User: The target is a CinA family protein from Opitutae.

Target sequence: MNIARAEQLKKLLAKKPRLKLAAAESLTGGNVQALITSVSGASDYFVGGVTAYTLDEKVRQLGVTRRHAKAVNCVSQQVAVEMAMGACQMFGADLAVATTGYAEPSAKHRIKHPMAWWALVHMQRGGKVAAVSGTVELLGASRLEAQQKIAESVVGMLVAYLESLGAAK

Starting nanobody (VHH) sequence: EVQLVESGGGLVQAGGSLRLSCAASGSTFSGNDLRWYRQAPGKQRELVASIFTDGGTEYVDSVKGRFTISRDNAENTLYLQMNSLKPEDTAVYYCWDFKLGPFTERYWGQGTQVTVSS

Predicted structure:
């Protein structure tokens, strides 16, 4: 995994207001958390994460809406956003990222390449909540490669979001 | 900027009922799922109930059979009917308009206080 993004994240999160970060993972299996914590001093901003790998645990731990998640095999924009919101709530974090998707092709679900929905939720002062979400798809990646590259992409999106906060102000 | 305005809270005896309302000021609801959350003192905000675009509903186990979420699309209003209230239902209640998109911004309202005395 490329730790350059984790170093960038550390620098950005060391700035005021010193946001606290959490993660909620499914398909990435802890690789997002591992990347975030790969740099010294990550405990200053990373408060914790969870891998909720089943529908039941997404519902129970993260407050994912069961009916919708069941209908989409837990892979949608909505499930990713719900997982990120749930992580903020579980850990008392200001900011959370989430991943849900397929670490390998699935003929059953008509998935030709590894892919994930990712989401970022930012709980701000004054009750403001920003959510950013999107997909990533990997052509030709093995299961482990997909998990690691999706984690790198998600941390990259988190860095880009934090940079956009500075530029907008 | 959409403001969510919750109302209908108050002090009630255990076993009593309250009906909460939520309106979106400055816009209509997004047409996505609507939700009620609650936050007890010293606790994190937690999901209570959801109503989906097709009218289906979902509840957390602690309120099933006692709470009913509903909406009035003509009046652009979300409701939570709370019956058989218990002291553990004491919290500030918030509605949420669950908007989806590549980038969204929403605001929690101020909430409405529900206090259930024994």
């Amino acid at each position: 995994m490329n730790i350059a993004r984790a170093e960038q994240l550390k620098k950005l999160l060391a700035k005021k207001p010193r946001l606290k970060l959490a993660a909620a993972e499914s398909l990435t299996g802890g690789n997002v958390q591992a990347l975030i914590t790969s740099v010294s001093g990550a405990s200053d901003y990373f408060v914790g994460g969870v891998t909720a790998y089943t529908l039941d645990e997404k519902v129970r731990q993260l407050g994912v809406t069961r009916r919708h998640a069941k209908a989409v095999n837990c892979v949608s924009q909505q499930v990713a956003v719900e997982m990120a919101m749930g992580a903020c709530q579980m850990f008392g974090a200001d900011l959370a990222v989430a991943t849900t998707g397929y670490a390998e092709p699935s003929a059953k679900h008509r998935i030709k390449h590894p892919m994930a929905w990712w989401a970022l939720v930012h709980m701000q002062r004054g009750g403001k909540v920003a959510a950013v979400s999107g997909t990533v798809e990997l052509l030709g990646a093995s299961r482990l490669e997909a998990q690691q590259k999706i984690a790198e992409s998600v941390v990259g999106m988190l860095v880009a979001y934090l940079e956009s906060l500075g530029a907008a102000k | 900027e959409v403001q969510l305005v919750e109302s209908g809270g108050g002090l009630v005896q255990a076993g009593g009922s309250l009906r909460l309302s939520c309106a979106a000021s400055g816009s209509t609801f997004s047409g996505n799922d609507l939700r009620w959350y609650r936050q007890a003192p010293g606790k994190q905000r937690e999901l209570v109930a959801s109503i989906f675009t097709d009218g289906g509903t979902e509840y957390v186990d602690s309120v099933k059979g006692r709470f009913t979420i509903s909406r009035d699309n003509a009046e652009n209003t979300l409701y939570l009917q709370m019956n058989s209230l218990k002291p553990e239902d004491t919290a500030v209640y918030y509605c949420w308009d669950f908007k989806l998109g590549p980038f969204t911004e929403r605001y929690w309202g101020q909430g409405t206080q529900v206090t259930v005395s024994s």

Advisor: All structures and binding changes here come from computational predictions of each variant's interface, not from measurements.

User: Take the starting nanobody as the template, with each chain numbered sequentially. True or false: the G56L variant would outperform the template in binding the target.

Advisor: False, it is predicted to underperform. G56, in the binder's CDR2, only grazes the target's R67, whereas leucine rests against it. The added contact does not explain the decline, though a hydrophobic group may be a poor neighbor for this charged side chain. The template keeps G56.

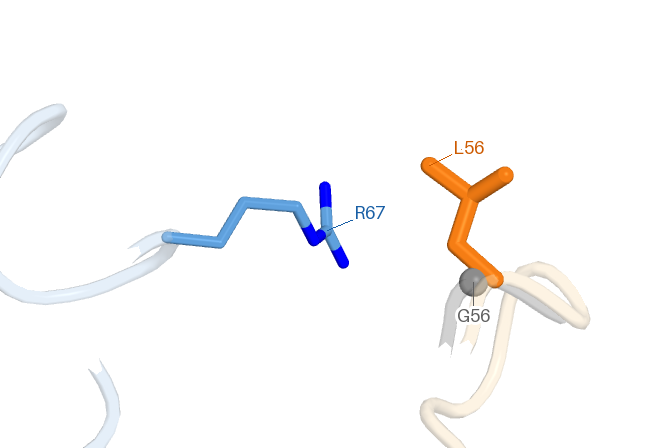
G56L beside target R67, with the old side chain in gray, the new one in orange and target residues in blue. Throughout, dashed lines are the polar contacts of just the one model drawn; the description keeps to bonds found in a majority of the models.

User: Explain how E58D changes binding to the target.

Advisor: It sharply erodes predicted binding. E58, in CDR2, lies against target T65 and R66 and hydrogen-bonds to the backbone of R66 and R67. D58 makes no consistent contact with the target. Aspartate keeps the charge but is one methylene shorter, so reach is probably what matters here. E58 stays.

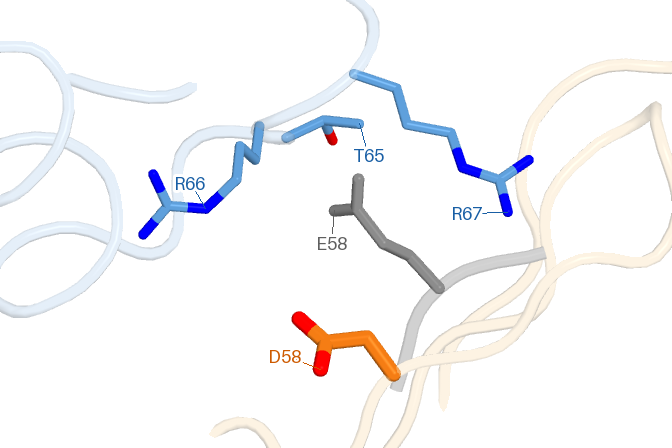
E58D with target T65, R66 and R67.

User: If D54N were the only difference from the template, would binding remain the same?

Advisor: No, it is expected to decrease greatly. D54, also in CDR2, forms a salt bridge with target R67. With asparagine, the nanobody cannot be placed reliably on the target, so there are no new contacts to read. Because the amide has nearly the same shape but no charge, the likely cause is the lost attraction to R67. The template is unchanged.

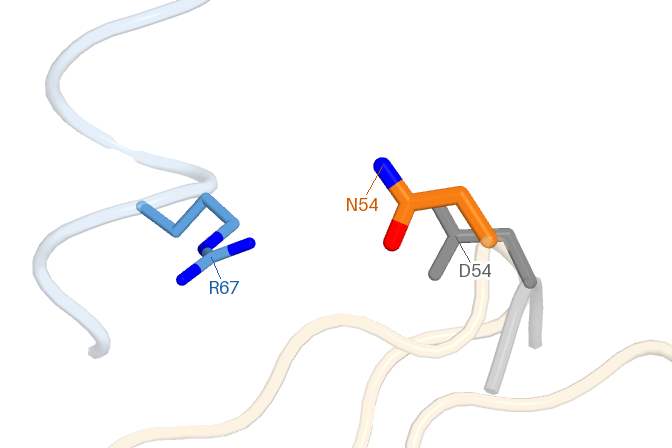
D54N with target R67.

User: How would F52Y/G56H change the interaction with the target?

Advisor: It would weaken it considerably, according to the prediction. In CDR2, Y52 sits against target T65 and R67 just as F52 does, and H56 leans on R67, which glycine only brushes. Elsewhere, binder D33 loses its hydrogen bond to target Q78.

Like G56L, this variant puts bulk beside R67, which may be unwelcome, but the added hydroxyl at position 52 could also be responsible. Neither substitution is kept.

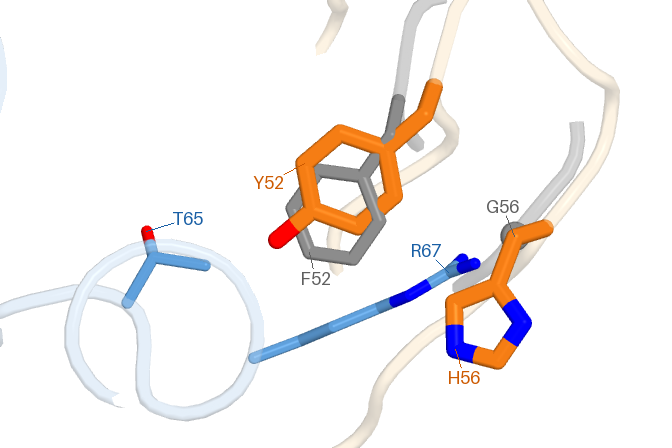
F52Y/G56H with target T65 and R67.

User: How would you describe the impact of D33W/F52Q on binding?

Advisor: Positive, going by the prediction. In CDR1, D33 hydrogen-bonds to target Q78, while W33 lies against both Q78 and E82 and hydrogen-bonds to E82. In CDR2, Q52 keeps the phenylalanine's contact with target T65 but not with R67.

Other binder residues adjust. R35 gains a hydrogen bond to the backbone of target G63, and framework residues Y37 and Q44 gain contacts with target Q89 and G92, respectively. Binder F98 loses touch with Q78 and E82.

Replacing a negative charge near E82 with an aromatic hydrogen-bond donor plausibly helps, although the two substitutions cannot be credited separately. This variant becomes the template.

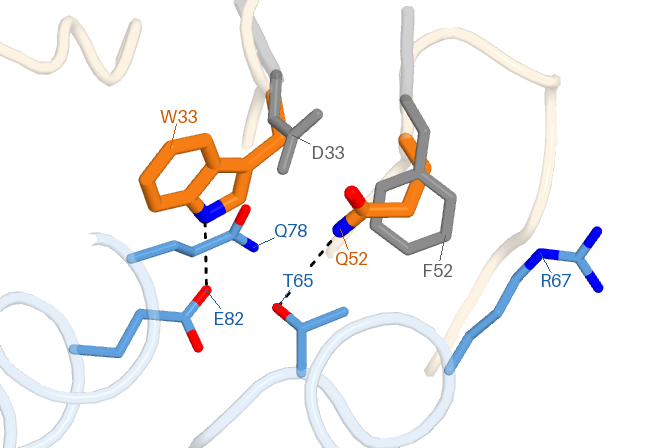
D33W/F52Q with target T65, R67, Q78 and E82.

User: Could R106Y weaken the interaction with the target?

Advisor: Yes, it is predicted to weaken it severely. R106, in CDR3, forms a backbone-to-backbone hydrogen bond with V129 on a target strand, and the tyrosine variant yields no trustworthy model of the complex. Tyrosine could in principle make the same bond, so the contacts do not explain the loss. Arginine may help through its charge or by supporting the loop's shape. R106 stays.

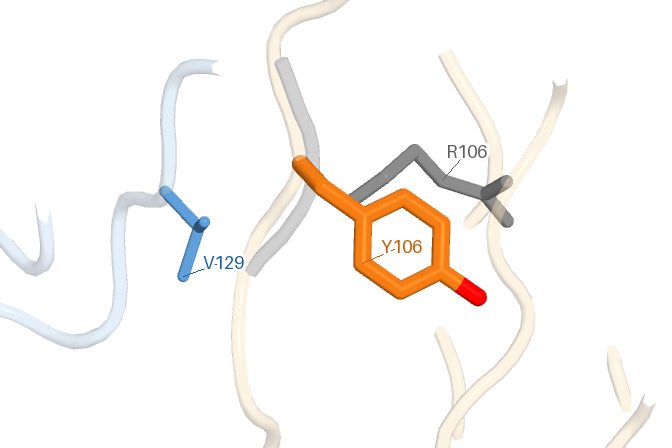
R106Y with target V129.

User: True or false: the F103L variant would outperform the template in binding the target.

Advisor: False, it is expected to underperform. F103, in CDR3, rests on V132 of the target strand, while leucine only skims A131 and V132. Both side chains are hydrophobic, which suggests that the ring's greater size and flat face are what cover this spot. The template keeps F103.

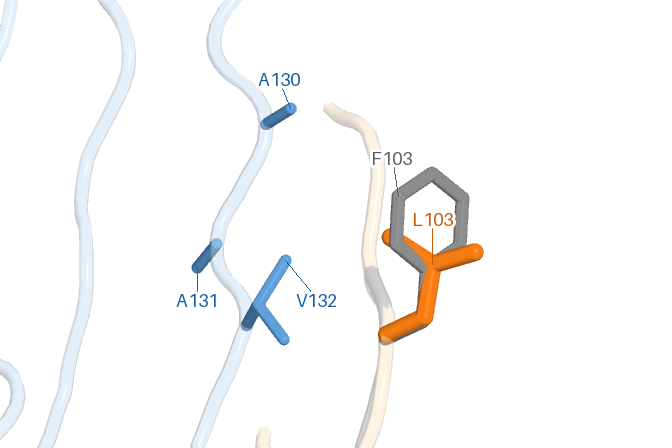
F103L with target A130, A131 and V132.

User: Explain how L100Q/Y107S changes binding to the target.

Advisor: It erodes modelled binding. Both positions are in CDR3. L100 nestles against the target's helical Q77 and Q78, but Q100 hardly reaches Q77. Y107 lies along target K128, whereas S107 makes only glancing contact with G127 and K128. Binder W33 also stops resting against target E82.

Each substitution removes nonpolar surface that can cover the carbon portion of a long polar side chain, so either could contribute. Neither is carried forward.

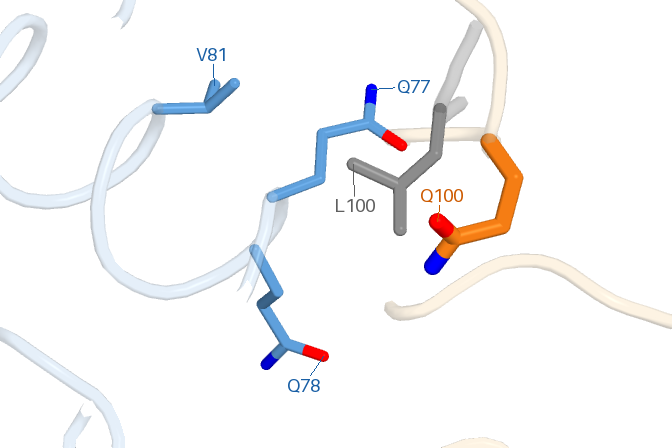
L100Q with target Q77, Q78 and V81.

User: If L100N/Y107E were the only difference from the template, would binding remain the same?

Advisor: No, it is predicted to decrease. N100 gives up leucine's fit against target Q77 and Q78 for a faint touch on Q77, while E107 still lies against target K128. Binder E105, however, loses its contact and salt bridge with K128, perhaps because the two glutamates compete. Binder Q52 gains a hydrogen bond to target Q78, and W33 again loses its packing against target E82.

Both variants with a polar amide at position 100 fall behind, which hints at a preference for leucine, but neither isolates that position. The template stands.

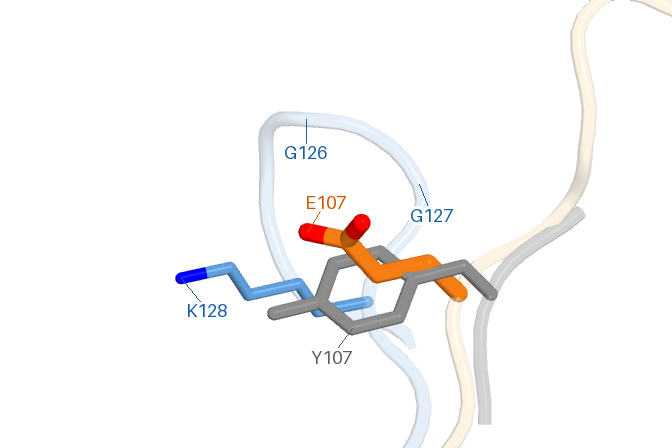
Y107E with target G126, G127 and K128.

User: How would G101Q change the interaction with the target?

Advisor: It would greatly weaken the computed interaction. The backbone of G101, in CDR3, hydrogen-bonds to target Q77 and S133, linking a helix and a strand. Q101 keeps only the bond to Q77. Farther away, binder Y37 loses contact with target Q89, and binder W108 with target M85. Glycine's small size or backbone freedom may be needed for the nanobody to seat properly. G101 stays.

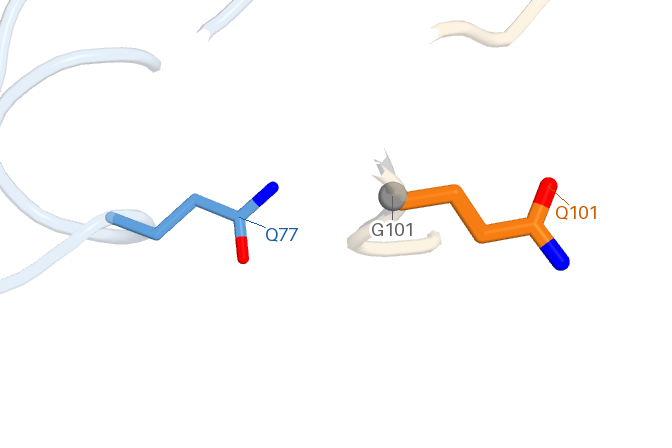
G101Q with target Q77.

User: How would you describe the impact of R35M/L100F on binding?

Advisor: Strongly negative, as modelled. R35, in CDR1, lies against target E82, forms a salt bridge with it, and hydrogen-bonds to target T65 and the backbone of G63. Binder L100 contacts target Q77 and Q78. The variant has no dependable bound arrangement to compare with these.

Methionine cannot reproduce arginine's polar network, which is a plausible cause, but the larger phenylalanine might also crowd the target helix. Both substitutions are dropped.

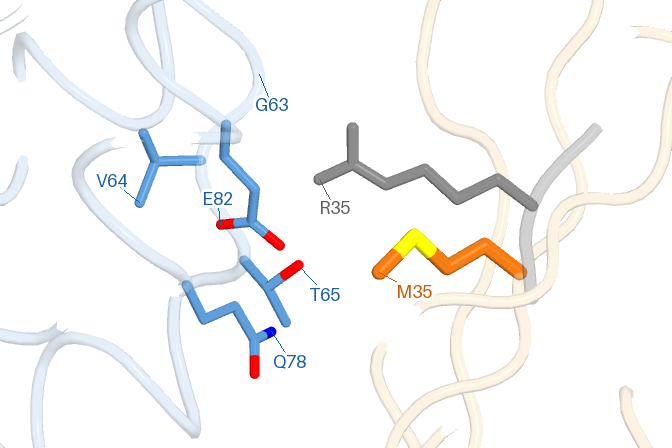
R35M with target G63, V64, T65, Q78 and E82.

User: Could W33Y/T104I weaken the interaction with the target?

Advisor: Unlikely; predicted binding stays about the same. Y33 preserves tryptophan's contact with target Q78 and hydrogen bond to E82, though it no longer rests against E82. In CDR3, I104 makes the same backbone-to-backbone hydrogen bond with target A131 as threonine does.

Binder F98 gains contact with target E82, and L100 with target V81, while binder Q52 loses target T65 and W108 loses target M85. These gains and losses may offset one another. The template keeps W33 and T104.

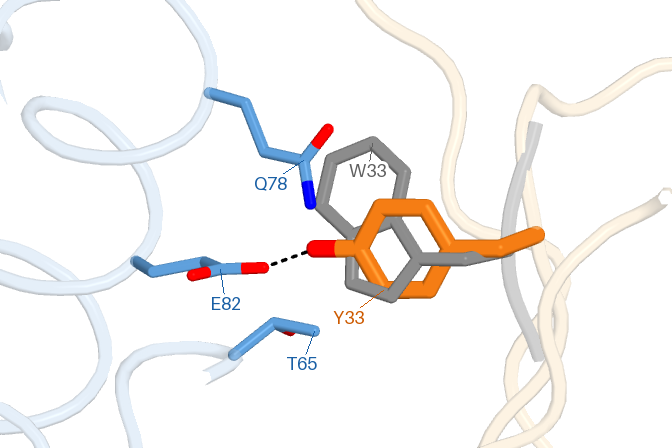
W33Y with target T65, Q78 and E82.

User: True or false: the W33Y variant would outperform the template in binding the target.

Advisor: True, it is predicted to outperform it. Y33 again touches target Q78 and hydrogen-bonds to E82, and binder F98 and L100 again gain contacts with target E82 and V81. This time the contacts of binder Q52 and W108 are not lost. The smaller ring may leave its neighbors room to settle against the helix while still donating a hydrogen bond.

The comparison with W33Y/T104I suggests that T104I cancels this benefit despite keeping its backbone bond. W33Y joins the template.

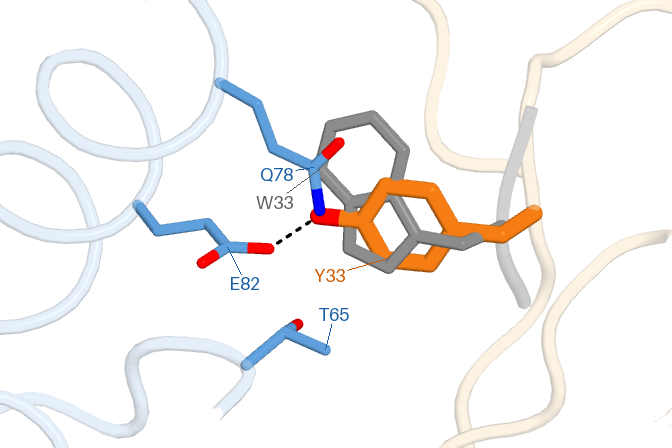
The single substitution W33Y with target T65, Q78 and E82.

User: Explain how G101R changes binding to the target.

Advisor: It erodes predicted binding heavily. R101 retains both of glycine's backbone hydrogen bonds, to target Q77 and S133, and binder Y33 gains packing against target E82. However, binder Q44 loses target Q89, and W108 loses target M85.

The broken S133 bond seen with G101Q therefore cannot account for both results. The two variants share the loss at W108, suggesting that a long side chain at position 101 shifts how the nanobody sits. G101 is retained.

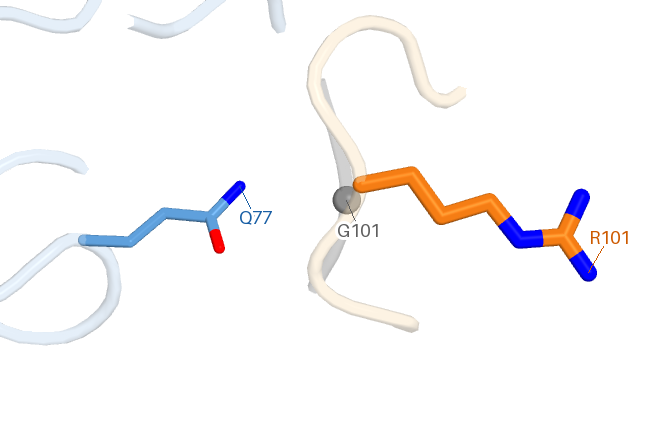
G101R with target Q77.

User: If F103D/R106K were the only difference from the template, would binding remain the same?

Advisor: No, a large decrease is expected. In the template, F103 covers target V132 and R106 pairs with the backbone of target V129. The variant's placement is too uncertain to assign contacts.

Aspartate puts a charge where a ring meets a hydrophobic side chain, and lysine keeps arginine's charge but lacks its guanidinium group. F103L and R106Y each do worse alone, so either position could be responsible. Neither substitution is adopted.

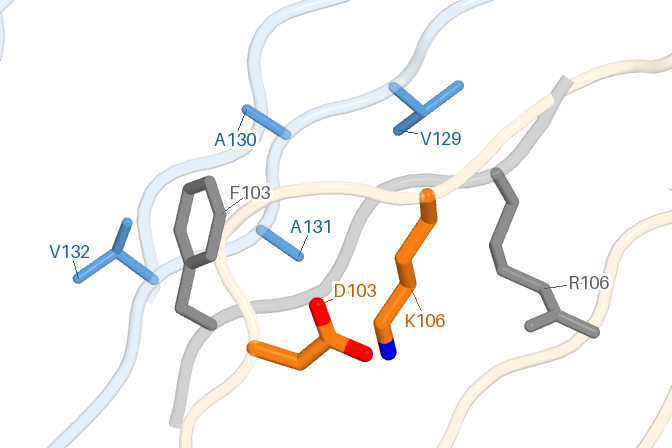
F103D/R106K with target V129, A130, A131 and V132.

User: Which design comes out best overall?

Advisor: It is the nanobody carrying D33Y/F52Q relative to the start, reached through D33W/F52Q and then W33Y. Its predicted binding is far better than the starting design's, and its interface is modelled with confidence.

Final sequence: EVQLVESGGGLVQAGGSLRLSCAASGSTFSGNYLRWYRQAPGKQRELVASIQTDGGTEYVDSVKGRFTISRDNAENTLYLQMNSLKPEDTAVYYCWDFKLGPFTERYWGQGTQVTVSS

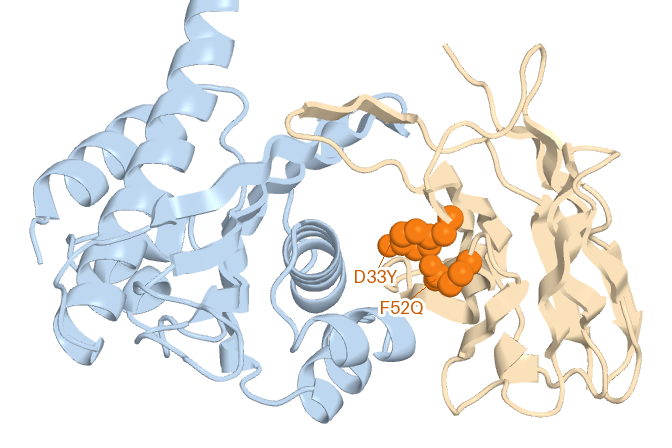
The whole final complex, with the target in pale blue, the binder in pale orange and the side chains of D33Y/F52Q as orange spheres.

User: What does this target want from a binder?

Advisor: At the target helix bearing Q78 and E82, the predictions favor an aromatic hydrogen-bond donor at binder position 33, tyrosine over tryptophan, with Q52 present in both cases. Binder R35 supplies a positive partner for E82, while W96, F98 and L100 provide nonpolar cover along the helix.

Around target T65 to R67, they favor two acidic binder residues: D54 for its charge and E58 for its reach.

Along target G127 to S133, they favor pairing with the binder's backbone from CDR3 through W108. That stretch does best with glycine at 101, an aromatic ring at 103, threonine at 104 and arginine at 106, with E105 and Y107 meeting target K128.

The predictions argue against bulk at binder positions 56 and 101, neutralizing D54, shortening E58 and shrinking F103. Replacing R35, L100 or Y107 also looks risky, though that evidence comes only from paired substitutions. Even where a binder residue meets the target only through its backbone, as at 101 and 106, changing the side chain can cost a great deal of predicted binding.